A minibinder against a MutR family regulator

The starting design was an 87-residue minibinder with three helices, set against a MutR family positive transcriptional regulator. Its first and third helices covered a largely helical, aromatic patch of the target, with some help from the second. All structures and binding changes here were computed, not measured.

Target sequence: MAETNPYDRDGRQFDRVMVAAFHIFKQQWCDPDYDVSEDEKAILSDYLMSIDDWGKFELWIFGNCSRGLPSKMLEVLGMEVLNRTKFYMDIKENRDNVYKVLINISSSLLDRGEEIAAIRFLKILDSVNIMEKNMRDRLLLKLLKARLSYMNGNDGGLEIMKECLHIAKFLDCYDLIHQINKEIEKVTDM

Starting design: SKFMLKQFKQFLKMLKEFLGDSEELRENIEYLEDLMQKYLDAEDDDDDDDSDELFEEILEALDKIEKQIKEAADNRRNERKRAREER

The first variant combined K2A, F18L and L62Y. Binder Lys2 had grazed target Asp175, Phe18 had touched target Phe14, and Leu62, in helix 3, had nestled among target Phe22, Phe25, Lys26 and Trp29. Predicted affinity fell, and the starting design stayed. Leu18 added target Phe57, but Tyr62 lost target Phe25, suggesting that a ring fitted there less well than leucine.

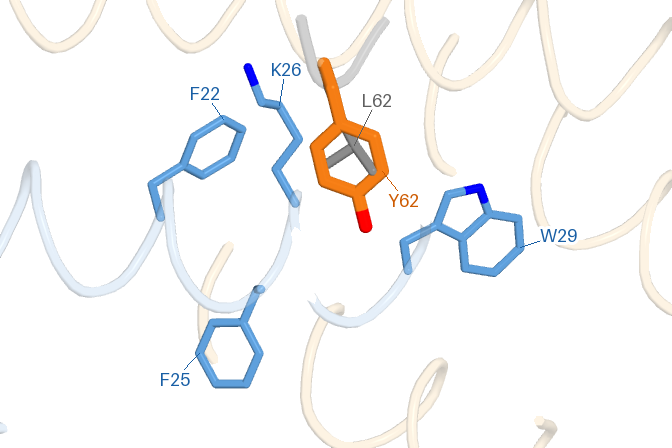
L62Y beside target Phe22, Phe25, Lys26 and Trp29, with the old side chain gray, the new one orange and target residues blue. Only one of the repeated predictions is pictured each time, with dashes for its possible hydrogen bonds; only those that persist from model to model count as bonds in the text.

Next came F11W, F18L, Y39M and K70I. Binder Phe11 had lain against target Met18, Ala21, Phe22 and Trp60, Tyr39 against target Trp29, and Lys70 against target Val19. The variant was expected to bind about as well as the start and was not kept. Trp11 traded target Ala21 for Phe25, while Met39 left the interface, so gains and losses may have cancelled.

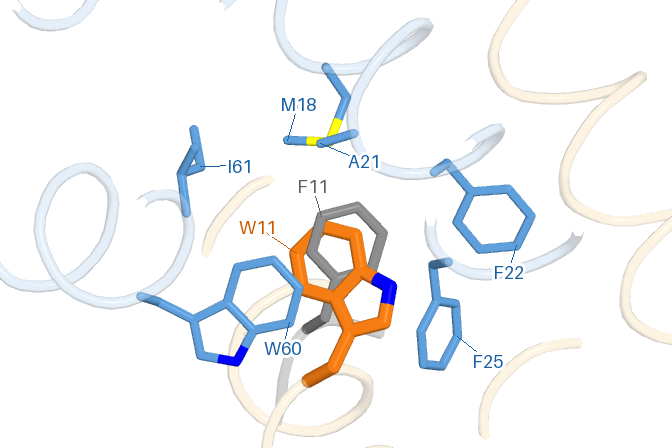
F11W among target Met18, Phe22, Phe25 and Trp60.

Q7S, F11L and K70I revisited two of those sites and replaced binder Gln7, which had touched target Asn64. In the model, the swaps appeared neutral and were set aside. Ser7 met target Trp60, and Leu11 kept the phenylalanine's partners while adding target Phe57, so an aromatic ring seemed unnecessary there.

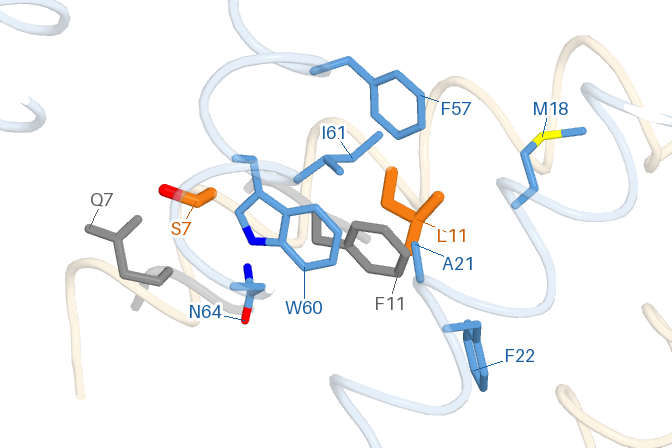
F11L and Q7S with target Phe22, Phe57, Trp60 and Asn64.

L62F, A73P and R84K all lay in helix 3, where Ala73 had rested on target Asp15 and Arg84 had sat near the like-charged target Arg12. Predicted affinity dropped sharply, and the variant was discarded. Phe62 lost target Phe25, and Pro73 only brushed target Asp15. Proline lacks the backbone hydrogen that knits a helix together, so it may have compounded an awkward fit at 62.

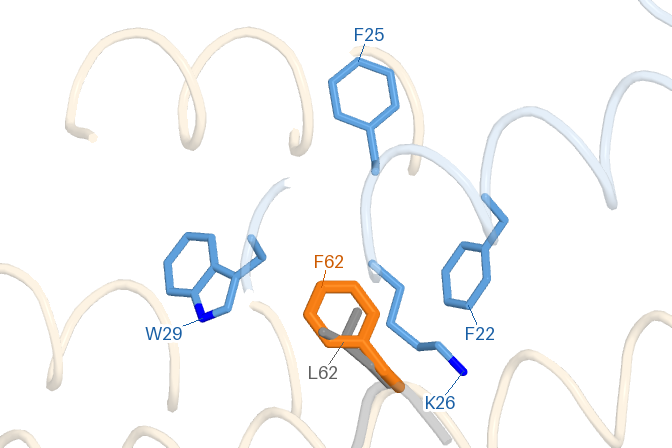
L62F against target Phe22, Phe25, Lys26 and Trp29.

Q7A, L15Y and I65V followed. Binder Gln7 had met target Asn64, Leu15 target Met18 and Phe22, and Ile65 target Phe22. This variant was expected to bind more tightly and became the best design so far. Ala7 sat against target Lys56 and Trp60, and binder Phe3 reached both, along with target Asn97. Tyr15 kept target Met18, and Val65 target Phe22. The small alanine may have let helix 1 settle closer, though no swap was tested alone.

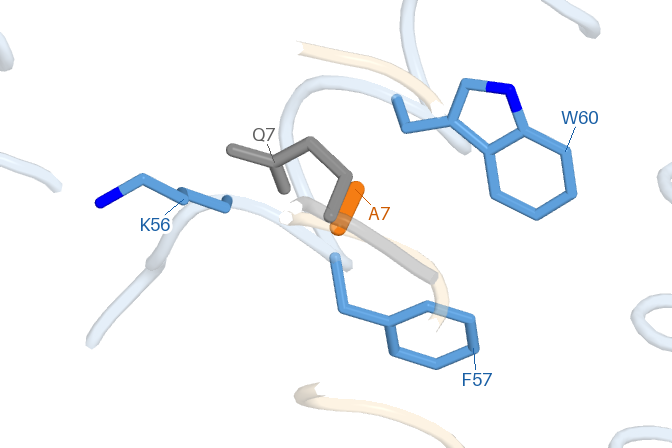
Q7A near target Lys56, Phe57 and Trp60, with the old binder overlaid on the new pose.

On that background, F18N, Y39K and D63S altered the binder's contacts with target Phe14 and Trp29 and a salt bridge to target Lys26. The modelled effect appeared neutral, and the swaps were not retained. Each new residue kept its partner, Ser63 through a hydrogen bond, which may explain why little changed.

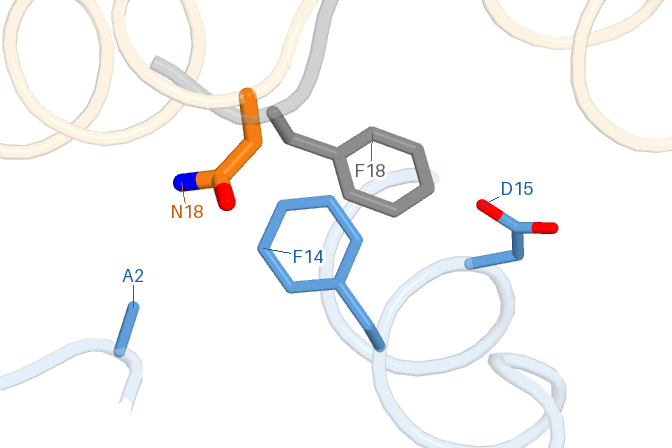
F18N beside target Ala2, Phe14 and Asp15.

Another variant carried F8Y, F11K, A73Y and R80S. Binder Phe8 and Phe11 had covered the hydrophobic patch around target Phe22, while Ala73 and Arg80 had touched target Asp15 and Arg12, respectively. Computed affinity declined, so the variant was dropped. The binder shifted, with Tyr8 hydrogen bonding to the backbone of target Gln28 and Trp29, and Lys11 to target Asn64. Both left target Phe22, and the polar bonds probably did not repay the lost packing.

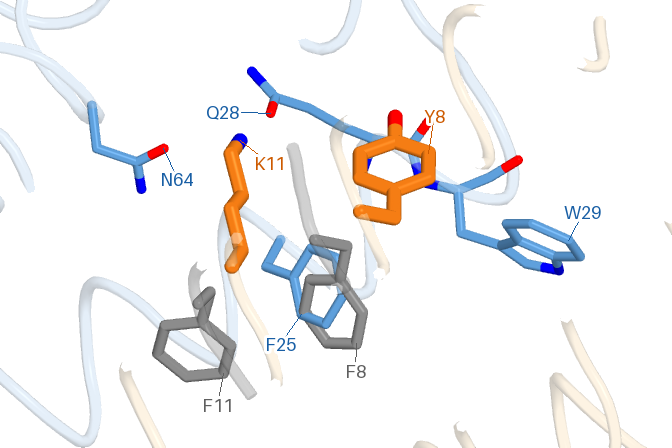
F11K and F8Y near target Phe25, Gln28, Trp29 and Asn64, with the old binder overlaid on the new pose.

M4L, Q10E, L32Q and Y39W came next. Binder Met4 had touched target Phe25 and Trp60, Gln10 had hydrogen bonded to the backbone of target Lys56, and Leu32 and Tyr39 in helix 2 had met target Phe22 and Trp29. The variant was predicted to bind less tightly than the best design so far, which stood. Glu10 formed a salt bridge with target Lys56, but Leu4 moved to target Gln28, and Gln32 and Trp39 lost steady contact. Reduced cover of the target's aromatic rings was a plausible cause.

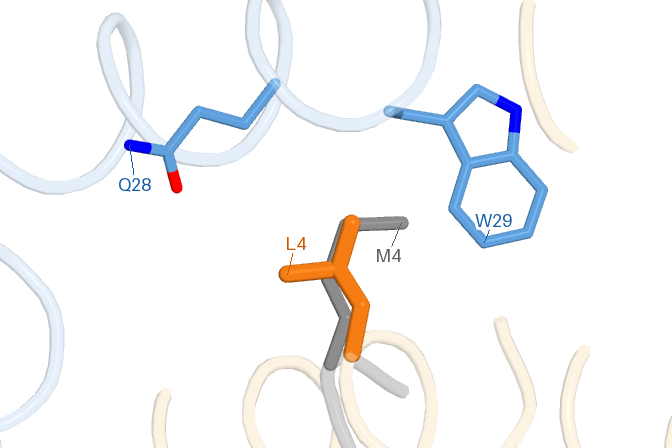
M4L near target Gln28 and Trp29, with the old binder overlaid on the new pose.

F11L, I29L and F55H spanned all three helices. Binder Phe11 had touched target Met18, Ala21, Phe22 and Phe57, Ile29 had no steady partner, and Phe55 had leaned on target Trp29. By the calculation, binding appeared unchanged, and the variant was passed over. His55 added a hydrogen bond to the backbone of target Trp29, while Leu11 touched only target Phe57 and Trp60, perhaps an even trade.

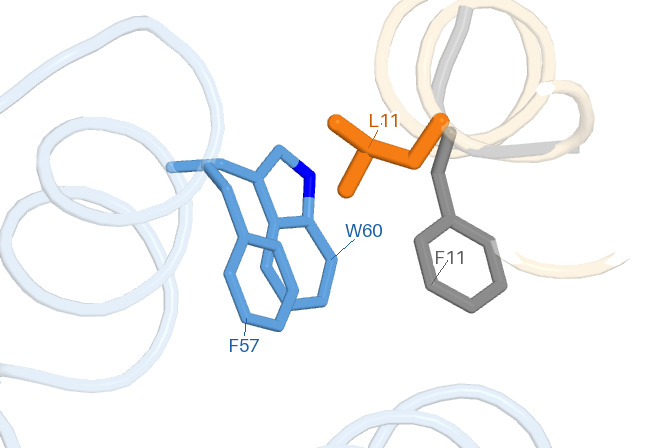
F11L near target Phe57 and Trp60, with the old binder overlaid on the new pose.

F3Y, L5W and F55M replaced binder Phe3, which had touched target Lys56, Trp60 and Asn97, along with Leu5 and Phe55, both neighbours of target Trp29. Predicted affinity was lower, and the swaps were abandoned. The pose moved, Tyr3 hydrogen bonded to target Arg136, Trp5 found no steady partner, and Met55 lacked the backbone hydrogen bond to target Trp29. Extra bulk early in helix 1 may have displaced the binder.

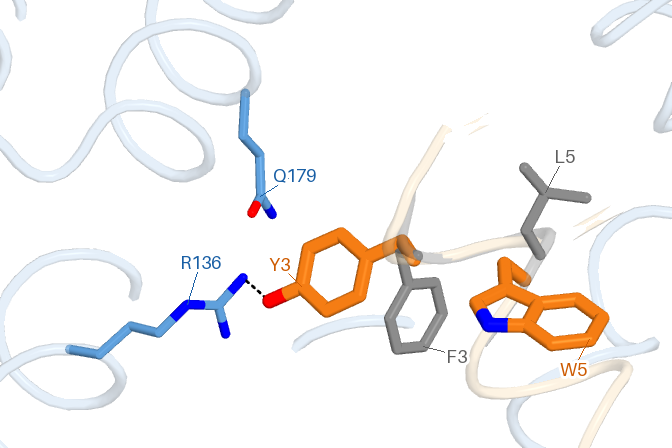
F3Y and L5W with target Arg136 and Gln179, the old binder overlaid on the new pose.

F3T, A7F, L62F and A73I were then combined. Binder Phe3 and Ala7 had shared target Lys56 and Trp60, while Leu62 and Ala73 had retained their starting partners. The variant was expected to bind far less tightly and was rejected. Thr3 lost contact and Phe7 moved to target Asn97, whereas Phe62 and Ile73 kept the same neighbours. Crowding at position 7 could have unseated helix 1, though strain at 62 was also possible.

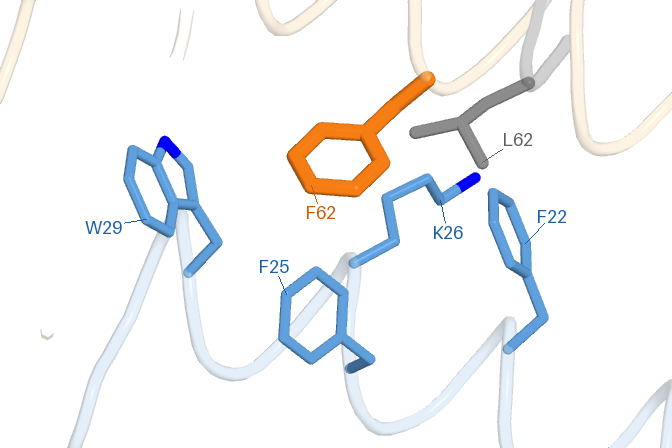
L62F among target Phe22, Phe25, Lys26 and Trp29.

F11L, M36L, F55H and K70I joined three familiar swaps, at residues facing target Phe22, Trp29 and Val19, to one at binder Met36, which had touched target Phe25. In the model, they appeared to boost binding, and this became the best design so far. In a shifted pose, Leu11 met target Lys56, Phe57 and Trp60, Leu36 reached target Trp29, and His55 gained hydrogen bonding to that tryptophan. Binder Lys2 also formed a salt bridge with target Asp175. The familiar swaps had all appeared in neutral variants, so M36L or the combination may have made the difference.

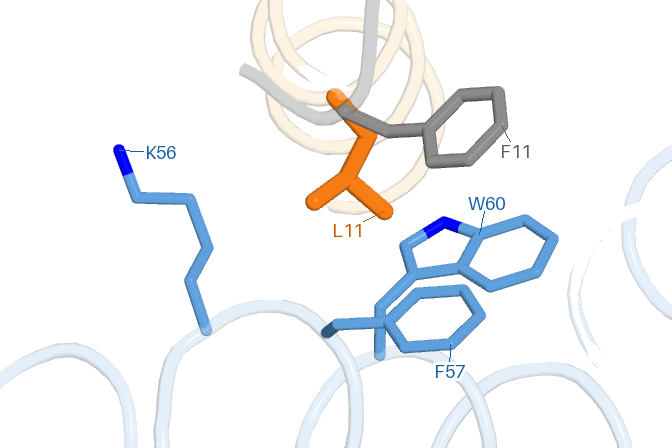
F11L near target Lys56, Phe57 and Trp60, with the old binder overlaid on the new pose.

From there came S1Y, L59I, L62E and R76S. Binder Ser1 had grazed target Asn104, Leu59 had touched target Cys30, Leu62 had filled its aromatic niche, and Arg76 had paired with target Asp15. Predicted affinity fell steeply, and the variant was discarded. It could not be placed reliably on the target, so there were no contacts to interpret. Burying a charged glutamate among aromatic rings was a likely cost, as was losing the arginine's salt bridge.

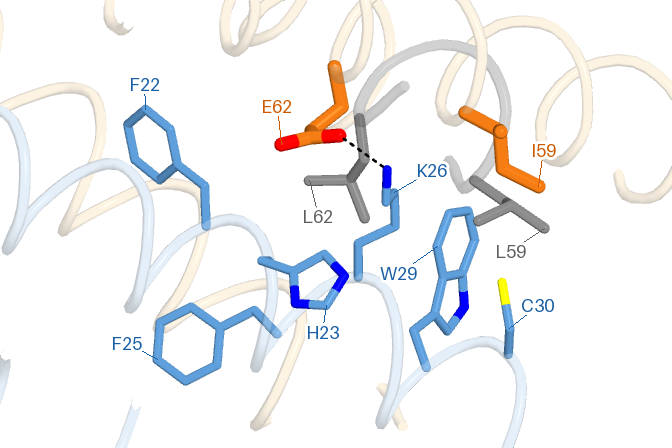
L62E and L59I with target Phe22, Phe25, Lys26, Trp29 and Cys30.

K2T, F8L, Y15L and R76I followed. Binder Lys2 and Arg76 had formed salt bridges with target Asp175 and Asp15, Phe8 had touched target Phe22, Phe25 and Trp60, and Tyr15 had hydrogen bonded to the backbone of target Met18 and Phe22. The variant was expected to bind less tightly and was not kept. The pose changed, and Leu8 retained only target Phe25. The salt bridges and the tyrosine's hydrogen bonds were gone, which probably contributed.

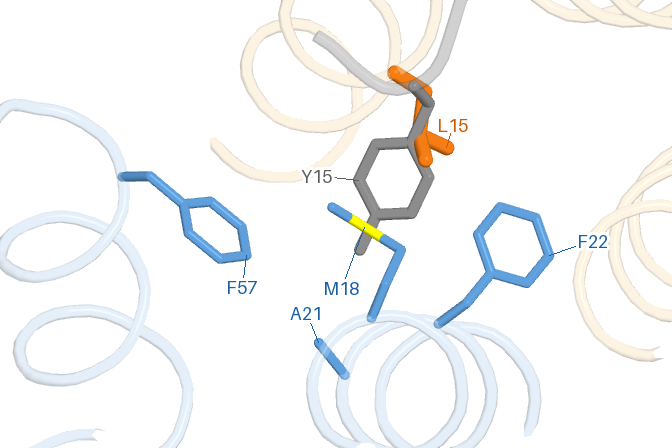
Y15L beside target Met18, Ala21, Phe22 and Phe57.

F3E, F8G, D49E and A73V replaced two rings in helix 1, including Phe3, by then against target Asn97, Lys100 and Val101. Binder Asp49 had no steady partner, and Ala73 had touched target Asp15. The computed effect appeared neutral, leaving the best design so far in place. Glu3 and Gly8 made little or no contact, but Val73 added target Val19, and binder Leu11 and Leu12 reached target Phe25 and Phe22, possibly compensating.

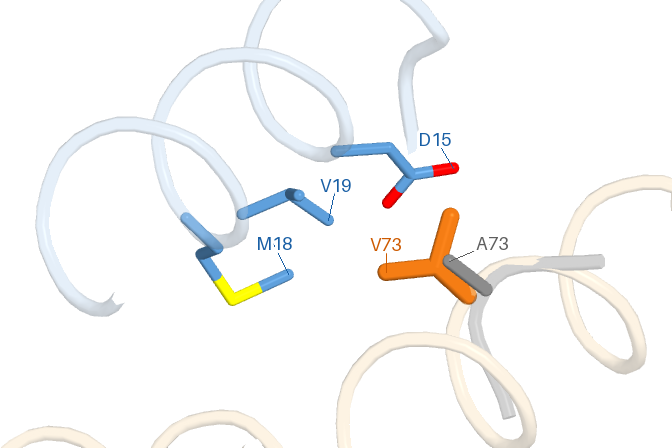
A73V beside target Asp15, Met18 and Val19.

F3Q, F8G, H55F and L59K replaced the same rings, plus binder His55, which had hydrogen bonded to target Trp29, and Leu59, beside target Cys30. Predicted affinity was essentially unaltered, and the variant was not adopted. Phe55 and Lys59 kept those neighbours, though the hydrogen bonds disappeared. Binder Met4 moved to target Gln28 and Trp29, and Ala7 gained a backbone hydrogen bond to target Trp60. The contacts did not fully explain why the losses cost so little.

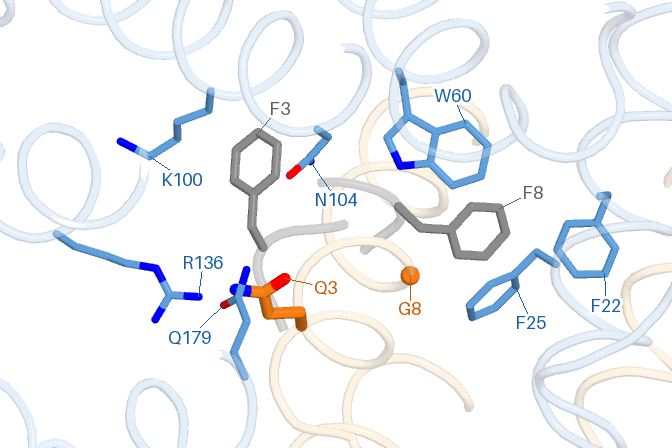
F3Q and F8G with target Phe22, Phe25, Trp60, Lys100 and Arg136.

The best design overall carried Q7A, F11L, L15Y, M36L, F55H, I65V and K70I. It was predicted to bind more tightly than the start, with a confidently modelled interface.

Final design: SKFMLKAFKQLLKMYKEFLGDSEELRENIEYLEDLLQKYLDAEDDDDDDDSDELHEEILEALDKVEKQIIEAADNRRNERKRAREER

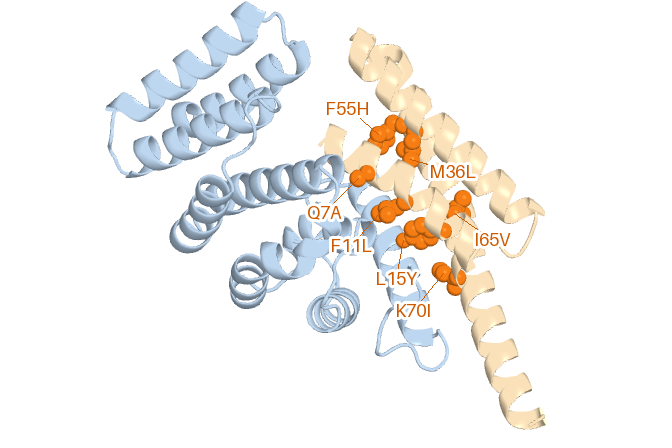
The final complex, with the target pale blue, the binder pale orange and side chains that differ from the start as orange spheres.

The predictions favored hydrophobic cover of target Phe22, Phe25, Trp29, Phe57 and Trp60, although swaps always came in groups and individual roles remained inferences. On the binder, that meant leucine at 62, a small residue at 7 and nonpolar side chains at 11, 32 and 36. Around that core, the favored design had Tyr15 and His55 for hydrogen bonds, Lys2 and Arg76 facing target Asp175 and Asp15, and Asp63 and Glu66 facing target Lys26. Binder Phe3, Phe8, His55 and Asp63 could be replaced in some combinations without predicted loss. The predictions argued against a ring or a charge at 62, large aromatics at 5 or 7, lysine at 11, proline within helix 3, and giving up the salt bridge at 76.